# Nanobody against an RTX toxin-activating acyltransferase: a design review

The residue to look for first at this site is an aspartate on a helix of the target, one turn away from an arginine. An acid and a base so close together ask a binder for charge of the right sign in exactly the right place. The target is the RTX toxin-activating lysine-acyltransferase from Chromobacterium amazonense, a member of the enzyme family that switches on RTX toxins by attaching fatty acyl groups to their lysines.

Target sequence: MDFESSSIPRHNLLGGILSISLNSDSHKSYTLEQWERRVVPALMLGQFSYYLSDEGLPLAFCNWAFVSTAVRSALLTGGRDIVPSDWQSGDSPFIVELIAPFGHEQQVVADVAERVFKISRGDKICVQRGLRHTGIGYVTKSVEWIGI

That aspartate is D111 and its neighbor is R115. Beside them runs a strand, F48 to S53, with greasy and aromatic side chains and a backbone that can pair with another strand. The third feature is the stretch from P101 to Q107, where a loop leads into the helix and offers both backbone and side-chain polar groups.

The binder is a nanobody, numbered here sequentially along the chain rather than by an antibody scheme.

Starting binder sequence: QVQLQESGGGLVQAGGSLRLSCAASERDDSLDGVGWFRQGPGKEREFAAAIDGSDDDPYYADSVKGRFTISRDNDKNTVYLQMNSLKPDDTAVYYCAAIEIPENDQDGHRTMKIYWGQGTQVTVSS

Co-folded model of the target and the binder:
């Protein structure tokens, strides 16, 4: 589902995601380039979930790509960071960012896995953790497998 | 609307154990999780432990993993937090929280309803 055509809702969404990110030690150290590379394409594609409290407080954000087998392997091994052409390169679901600094991480992952990825309870899903600088860019520090 | 009531807090010496209870006023199958958050003196409220609403899978913050055990008695609508090997740093107000993510989208977002209990004080003396 697309954004409304107004730029104001997009800016409010970006502000909320930034607010959540500032409460995450790993995400608050992202450069603007990393943030743009790993967040913005998902917003343009509608491949994200954004979580607010009843009171409108930003609580969590998760975005994903649908990748080819080759792209999935490259991202999981930490060989390179995601690029724009990766986001819809295949059929394999892949969580790119998971920002849930207030203790809601499992509920967010389960919601996305079941509703969007159609993955059953009892399975696991991979989440990338942190970024590190290489001589030519940034790659994922590590991966974690989270049960659904 | 679910109401949560904590009990079991108190004063305990370091190395000791305490069991917290969180009773829900009624059964609510729509909950996506029930768990515990805590707020120590001068600190922000932080996640401690939770149970997934459908599968009883427990989740723990790194700071309590191995020492705390969360469990649920569905017949009593009660979630328990068994706290062992308590440290002075575990001193906090412990809040029970229930989380619901409704199925429908609103304005390009998901709502996460959070129901908070009143809190129970846990004090660990050295």
């Amino acid at each position: 589902m697309d954004f409304e055509s107004s730029s104001i809702p997009r800016h409010n969404l970006l502000g909320g995601i930034l607010s959540i990110s500032l409460n995450s030690d790993s995400h608050k150290s992202y450069t603007l380039e990393q943030w743009e590379r790993r967040v913005v394409p998902a917003l343009m594609l509608g491949q994200f979930s954004y979580y607010l409290s009843d009171e409108g407080l930003p609580l969590a954000f998760c975005n994903w790509a649908f990748v080819s087998t080759a792209v999935r392997s490259a991202l999981l091994t930490g060989g390179r960071d995601i690029v724009p052409s990766d986001w819809q390169s295949g059929d394999s679901p892949f969580i790119v960012e998971l920002i849930a600094p207030f203790g809601h991480e499992q509920q967010v992952v389960a919601d996305v896995a079941e509703r969007v990825f159609k993955i059953s309870r009892g399975d696991k899903i991979c989440v990338q953790r942190g970024l590190r600088h290489t001589g030519i860019g940034y790659v994922t520090k590590s991966v974690e497998w989270i049960g659904i | 609307q679910v109401q949560l009531q904590e009990s079991g807090g108190g004063l305990v010496q370091a190395g000791g154990s305490l069991r917290l209870s969180c009773a829900a006023s009624e059964r609510d199958d729509s909950l996506d999780g029930v768990g515990w958050f805590r707020q120590g003196p001068g600190k922000e409220r932080e996640f401690a432990a939770a149970i997934d609403g459908s599968d009883d899978d427990p989740y723990y913050a790194d700071s309590v993993k191995g020492r705390f055990t969360i469990s649920r008695d569905n017949d009593k609508n009660t979630v328990y937090l068994q706290m062992n090997s308590l440290k002075p740093d575990d001193t906090a107000v412990y809040y029970c929280a229930a989380i619901e993510i409704p199925e429908n989208d609103q304005d390009g977002h998901r709502t996460m309803k959070i129901y908070w209990g009143q809190g129970t004080q846990v004090t660990v003396s050295s």

Its long CDR3 does most of the work. The binder's R110 forms a salt bridge with the target's D111, although it also sits close to the like-charged R115, and its backbone pairs with Y50 and L52. M112 adds packing on Y51, L59 and H104. From CDR2, Y59 hydrogen-bonds to Q106, and from CDR1, D32 packs on Q107.

Structures and outcomes alike are computed, so real binding may differ from what is described here. Each mutant is compared with the incumbent, the best design so far.

## 1. T111->G

The first mutant carries one CDR3 swap, T111->G. Predicted affinity class for T111->G: compromised. In the incumbent, T111 packs on the target's D54, at the edge of the strand. The model gives no reliable placement for G111, so its new contacts are unknown. Glycine has no side chain to cover D54 and leaves the loop more flexible, which probably contributes. The starting design remains the incumbent.

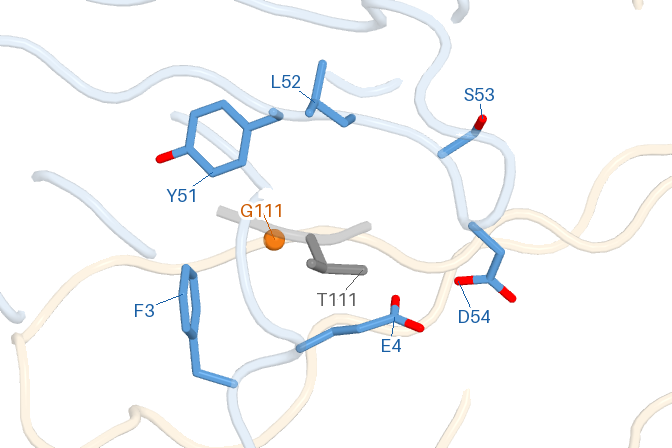
T111->G in close-up, with the old side chain in gray, the new one in orange and the target's F3, E4, Y51, L52, S53 and D54 in blue. The close-ups each come from a single predicted structure, whose polar contacts are dashed; the description keeps to bonds found in a majority of the models.

## 2. I114->V

The next swap is I114->V, near the end of CDR3. As a result of I114->V, predicted affinity decreases. I114 makes only light contact with the target's L59 and H104, and the valine mutant has no dependable pose to compare. Valine is one carbon smaller, so a little greasy contact may be lost, but contacts this slight do not really explain the result. I114 stays.

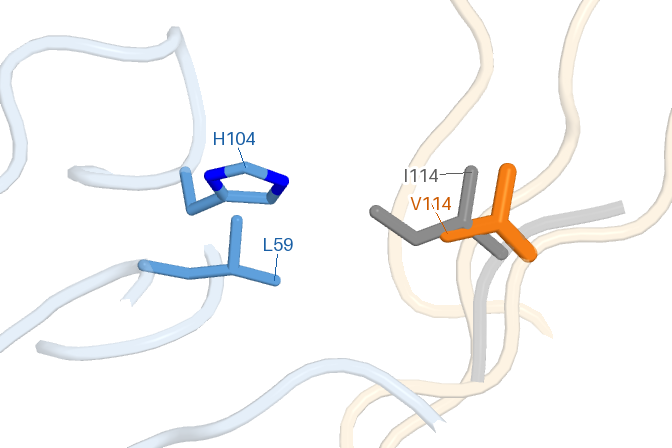
I114->V in close-up, with the target's L59 and H104.

## 3. Y59->L

This mutant changes CDR2 with the swap Y59->L. Per the model, Y59->L probably lowers affinity for the target. Y59 both packs on the target's Q106 and hydrogen-bonds to it. The position of L59 on the binder is not predicted with confidence. Leucine can still offer bulk, but its side chain cannot hydrogen-bond, and that is the likeliest cost beside a polar glutamine. The incumbent keeps Y59.

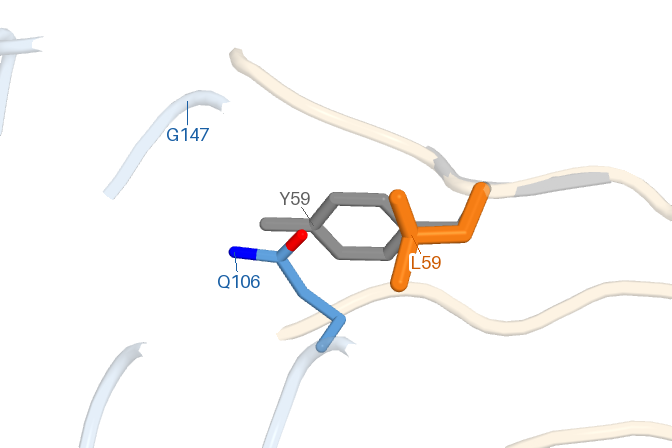
Y59->L laid onto the earlier design's pose, with the target's Q106 and G147.

## 4. H109->L

Back in CDR3, the swap is H109->L. Predicted affinity class for H109->L: compromised. H109 packs on the target's Y50 and L52, two side chains on the strand. Where L109 would settle is unclear from the model. Leucine is greasy enough for such neighbors, so hydrophobicity alone does not seem to satisfy this position; the loss of a polar, aromatic ring is a plausible cause. H109 is retained.

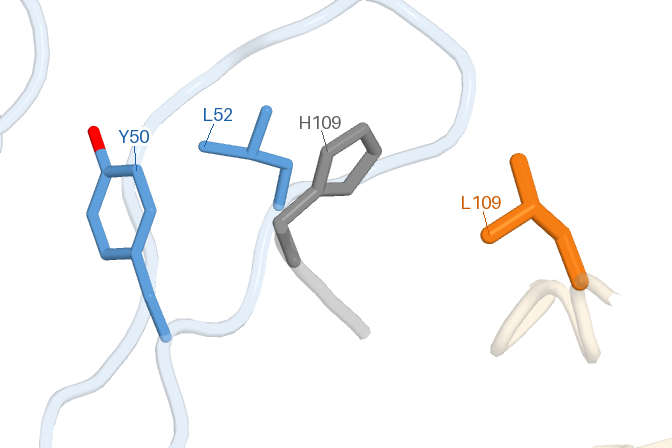
H109->L laid onto the earlier design's pose, with the target's Y50 and L52.

## 5. R110->L

The swap here is R110->L, at the binder residue facing the acid-base pair. As a result of R110->L, predicted affinity decreases. R110 does several jobs: a salt bridge with the target's D111, packing on Y51 and R115, and backbone pairing with Y50 and L52. The leucine version yields no trustworthy pose. Leucine carries no charge, so it cannot make the salt bridge. It would also remove the like-charge contact with R115, but any relief from that evidently does not make up the difference in the model. R110 stays in the incumbent.

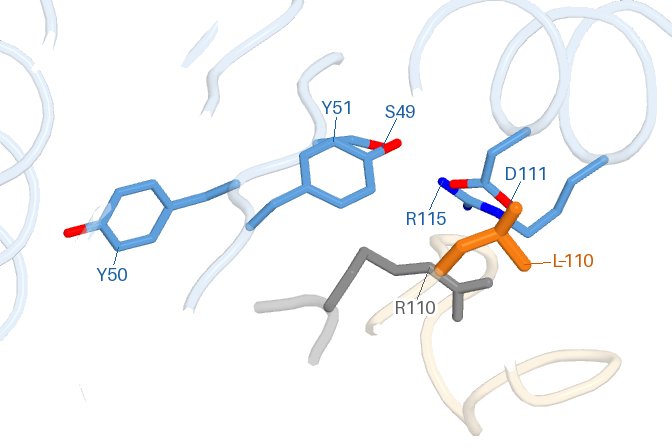
R110->L laid onto the earlier design's pose, with the target's S49, Y50, Y51, D111 and R115.

## 6. G108->S

One residue before H109, the swap is G108->S. Per the model, G108->S probably boosts affinity for the target. G108 only grazes F48 and Y50 of the strand. S108 packs on F48, and its backbone pairs with that of Y50, extending the pairing already made by R110. H109 shifts too, gaining packing on F48 and losing it on L52. Serine gives the loop a small side chain and less freedom than glycine, which may help it lie along the strand. S108 is carried forward, and this mutant becomes the incumbent.

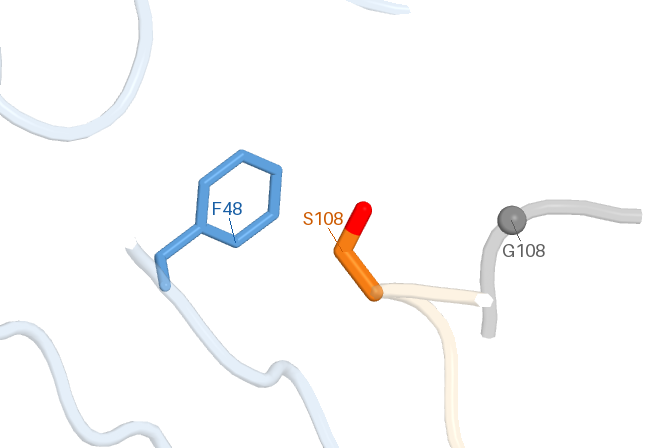
G108->S with the old binder laid onto the new pose, and the target's F48.

## 7. D32->Q

In CDR1, the swap is D32->Q. Predicted affinity class for D32->Q: compromised. D32 packs on the target's Q107, and its backbone hydrogen-bonds to the same residue. The glutamine mutant is not placed reliably. Glutamine is uncharged and longer than aspartate, so either the lost charge or the added length could be at fault, and this mutant alone cannot separate them. The incumbent keeps D32.

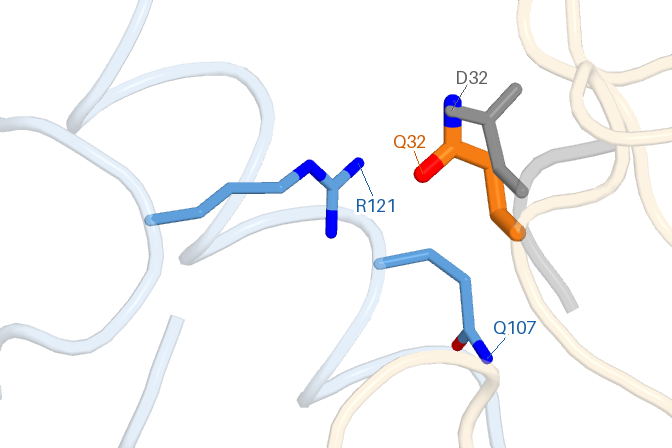
D32->Q in close-up, with the target's Q107 and R121.

## 8. D105->W

The swap D105->W puts a large aromatic residue into CDR3. As a result of D105->W, predicted affinity decreases sharply. D105 has no steady contact with the target, and W105 has no settled pose, so the contacts leave this large loss unexplained. A bulky, greasy side chain in place of a small charged one could disturb the loop itself, but that is only a possibility. D105 remains.

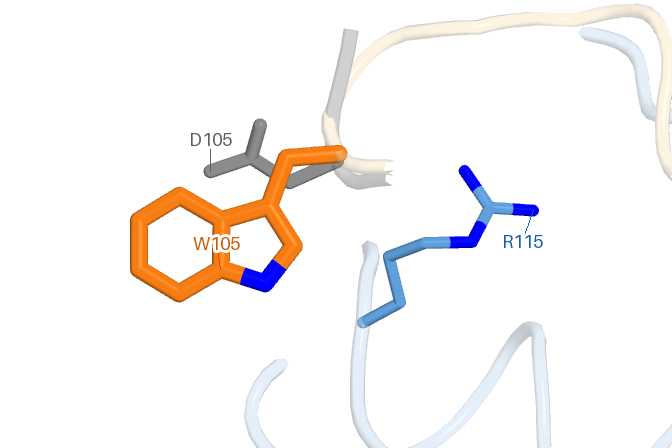
D105->W in close-up, with the target's R115.

## 9. H109->Y

Position 109 returns with a different side chain, in the swap H109->Y. Per the model, H109->Y probably boosts affinity for the target. In the incumbent, H109 packs on F48 and Y50; Y109 packs on I8 and L52 instead. Elsewhere, the backbone hydrogen bond from D32 to the target's Q107 disappears. Tyrosine is larger than histidine while still aromatic and polar, so it can plausibly cover more of this greasy patch. Y109 joins S108 in the new incumbent.

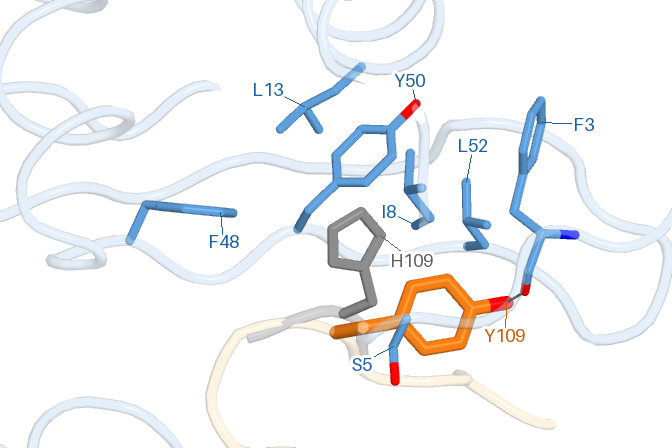
H109->Y in close-up, with the target's F3, S5, I8, L13, F48, Y50 and L52.

## 10. M112->I

The swap is M112->I, near the center of the CDR3 contact. Predicted affinity class for M112->I: compromised. Both side chains pack on the target's Y51, L59 and H104, and both residues keep the backbone pairing with L52. The listed contacts therefore offer no explanation. Isoleucine is a stiffer, branched side chain, so a poorer fit is possible, though the contacts do not show one. M112 stays.

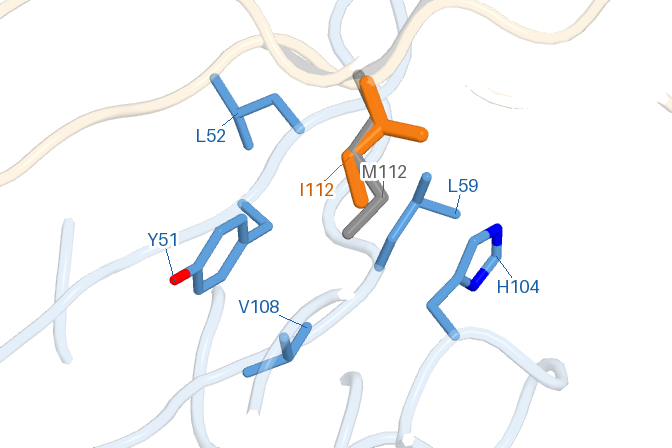
M112->I in close-up, with the target's Y51, L52, L59, H104 and V108.

## 11. G33->W

In CDR1, the swap G33->W exchanges the smallest residue for the largest. As a result of G33->W, predicted affinity decreases. G33 makes only slight contact with the target's Q107. W33 gains plenty: packing on F102, G103 and H104, and a side-chain hydrogen bond to the backbone of F102. Yet the whole pose shifts. F47 trades G103 for F102, D52 and Y59 gain packing on G103, Y59 loses Q106, and I99 loses Q107. The bulk of tryptophan probably forces this move, and the new contacts do not repay it in the model. The incumbent keeps G33.

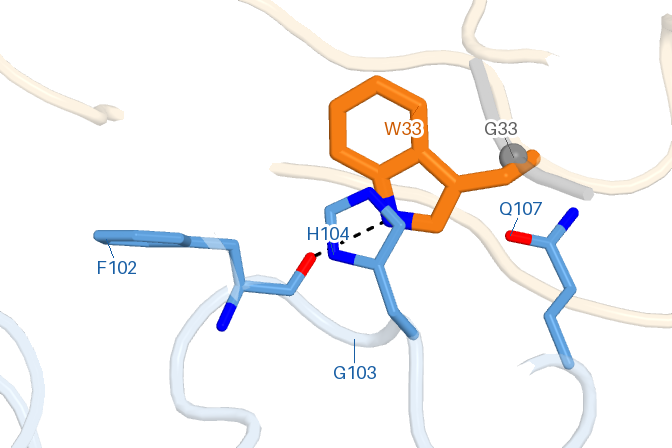
G33->W with the old binder laid onto the new pose, and the target's F102, G103, H104 and Q107.

## 12. I99->T

At the start of CDR3, the swap is I99->T. Per the model, I99->T probably boosts affinity for the target. I99 packs on the target's H104 and Q107, offering a greasy side chain to two polar ones. T99 still packs on H104, but its side chain also hydrogen-bonds to both residues, and its backbone hydrogen-bonds to Q107. The pose shifts as well: the side chain of D52 gains hydrogen bonds to the backbone of E105 and Q106, F47 moves from G103 to F102, and Y59 loses its packing on Q106. Matching polar with polar is the likely benefit, though the shift may share in it. The new incumbent carries T99, S108 and Y109.

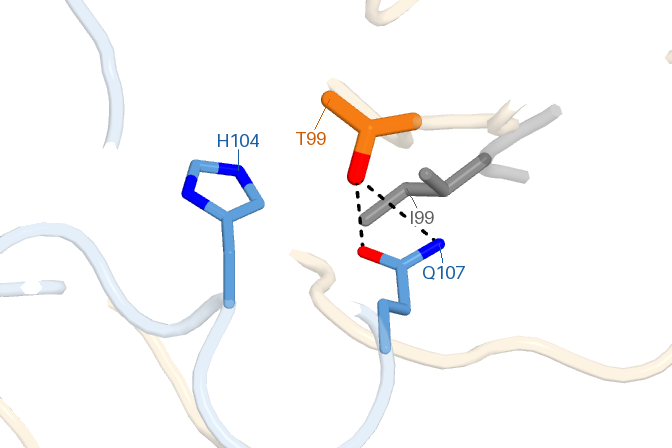
I99->T in close-up, with the target's H104 and Q107.

## 13. D52->K

The CDR2 swap D52->K reverses a charge. Predicted affinity class for D52->K: severely compromised. D52 packs on G103, H104 and Q106 and hydrogen-bonds to the backbone of E105 and Q106, despite sitting close to the like-charged E105. Lysine might seem the better partner for that glutamate, but K52 has only faint contact with G103 and E105. Y59 also loses its packing on G103, while M112 gains packing on Q107. The lost hydrogen bonds probably outweigh any relief of charge. D52 stays.

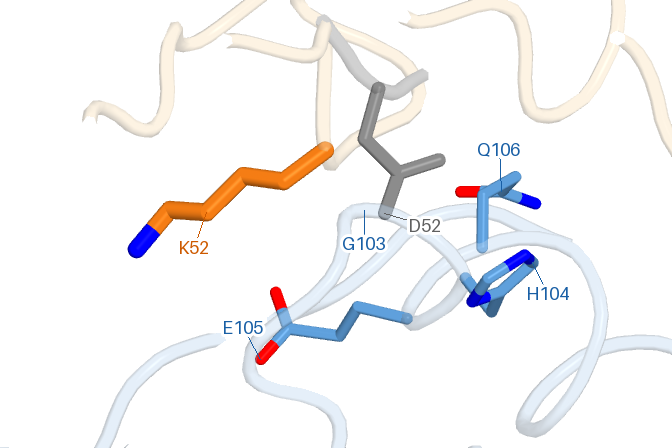
D52->K in close-up, with the target's G103, H104, E105 and Q106.

## 14. Y109->F

The swap Y109->F removes a single hydroxyl group. As a result of Y109->F, predicted affinity decreases sharply. Y109 now packs on the target's Y50, and no confident placement is available for F109. Phenylalanine keeps the ring and its greasy surface, so the hydroxyl seems to matter, even though no hydrogen bond from it to the target is seen. Y109 remains in the incumbent.

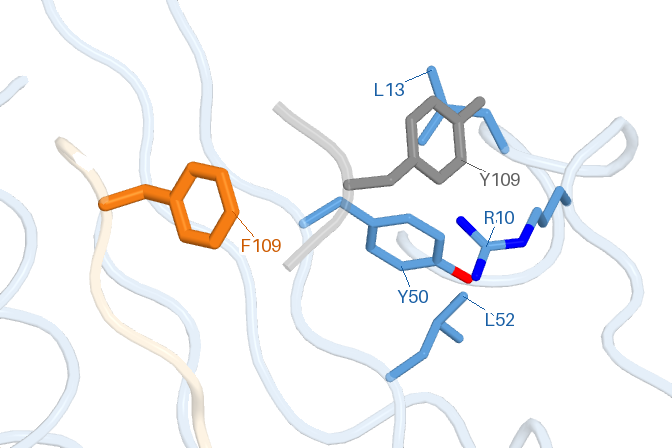
Y109->F laid onto the earlier design's pose, with the target's R10, L13, Y50 and L52.

## 15. S108->G

This swap, S108->G, restores the starting residue in the current background. Per the model, S108->G probably lowers affinity for the target by a wide margin. S108 packs on F48, hydrogen-bonds through its side chain to the backbone of F48, and pairs backbone to backbone with Y50. The pose with G108 is uncertain. Glycine lacks the side chain needed for the first two contacts, which fits the loss. S108 stays.

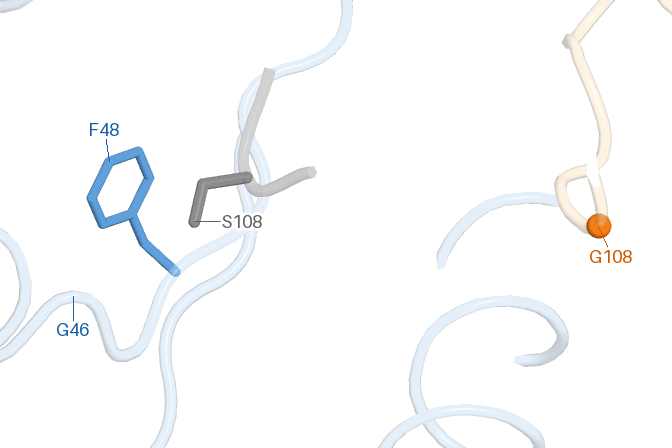
S108->G laid onto the earlier design's pose, with the target's G46 and F48.

## 16. Y109->V

Position 109 is tested again with the swap Y109->V. Predicted affinity class for Y109->V: severely compromised. Y109 packs on the target's Y50, and the model does not settle on a position for V109. Valine is much smaller and has neither ring nor hydroxyl, so it probably leaves much of the strand surface uncovered. The incumbent is unchanged.

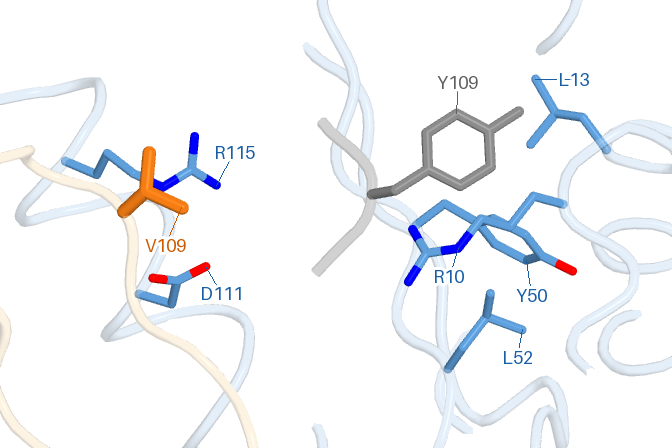
Y109->V laid onto the earlier design's pose, with the target's R10, L13, Y50, L52, D111 and R115.

## 17. D32->N

The swap D32->N takes the charge from the CDR1 aspartate but nearly keeps its size. As a result of D32->N, predicted affinity holds. D32 has only light contact with the target's Q106 and Q107 in this pose, while N32 packs on Q107. The near-equal result suggests that the negative charge is not essential here. With no clear gain, the incumbent keeps D32.

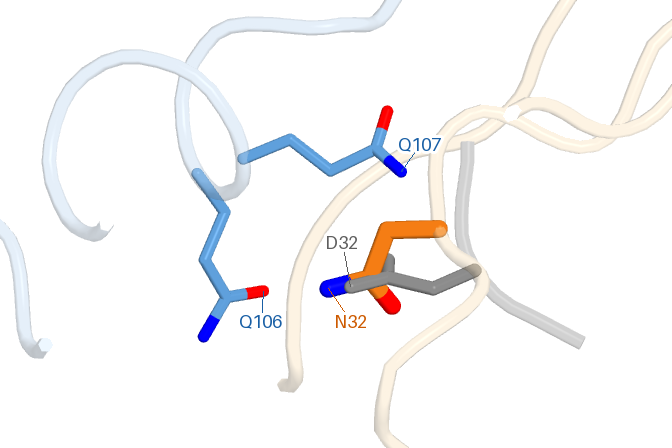
D32->N in close-up, with the target's Q106 and Q107.

## The resulting design

The best design carries three swaps from the start: I99->T, G108->S and H109->Y. Its predicted affinity is far better than that of the starting binder, and its modelled interface is held with moderate confidence.

Final binder sequence: QVQLQESGGGLVQAGGSLRLSCAASERDDSLDGVGWFRQGPGKEREFAAAIDGSDDDPYYADSVKGRFTISRDNDKNTVYLQMNSLKPDDTAVYYCAATEIPENDQDSYRTMKIYWGQGTQVTVSS

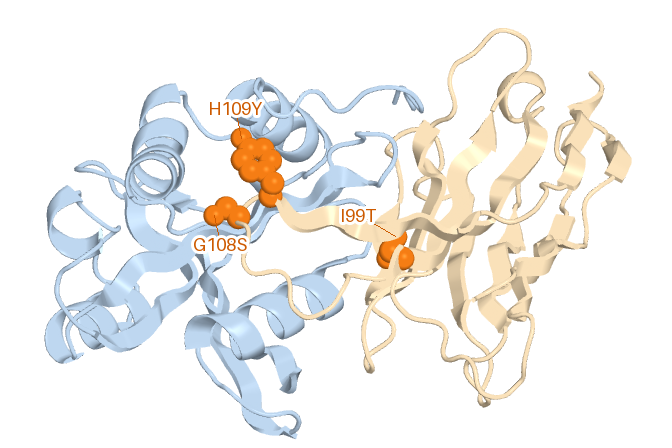
The whole final complex, with the target in pale blue, the binder in pale orange and the side chains that differ from the start as orange spheres.

## What this target wants from a binder

The predictions favor a CDR3 that lies along the F48 to L52 strand. Position 108 wants a small polar side chain: serine is preferred to glycine in both directions tested. Position 109 wants an aromatic ring that also carries a polar group. Tyrosine beats histidine, while leucine, phenylalanine and valine all fall short of the incumbents they were tested against.

Next to it, R110 should keep its positive charge for the target's D111, since leucine is predicted to be worse. M112 and T111 are also best left alone, although the contacts do not say why isoleucine fails at 112.

Around H104 to Q107, polar groups pay off. Threonine at 99 is favored over isoleucine, with some doubt because the pose moved as well. D52 reaches the backbone of E105 and Q106, and lysine there is strongly disfavored. Y59 seems to need its hydrogen-bonding ability; in the final pose it bonds to E105. Position 32 tolerates aspartate or asparagine, while glutamine did worse in an earlier background, so a short polar side chain is the safer choice.

What to avoid is bulk for its own sake. Tryptophan at 33 gains contacts and still loses predicted affinity, and tryptophan at 105 does far worse for reasons the contacts do not reveal. Greasy replacements at polar positions also fare poorly. A new contact is worth having only if the rest of the interface stays in place.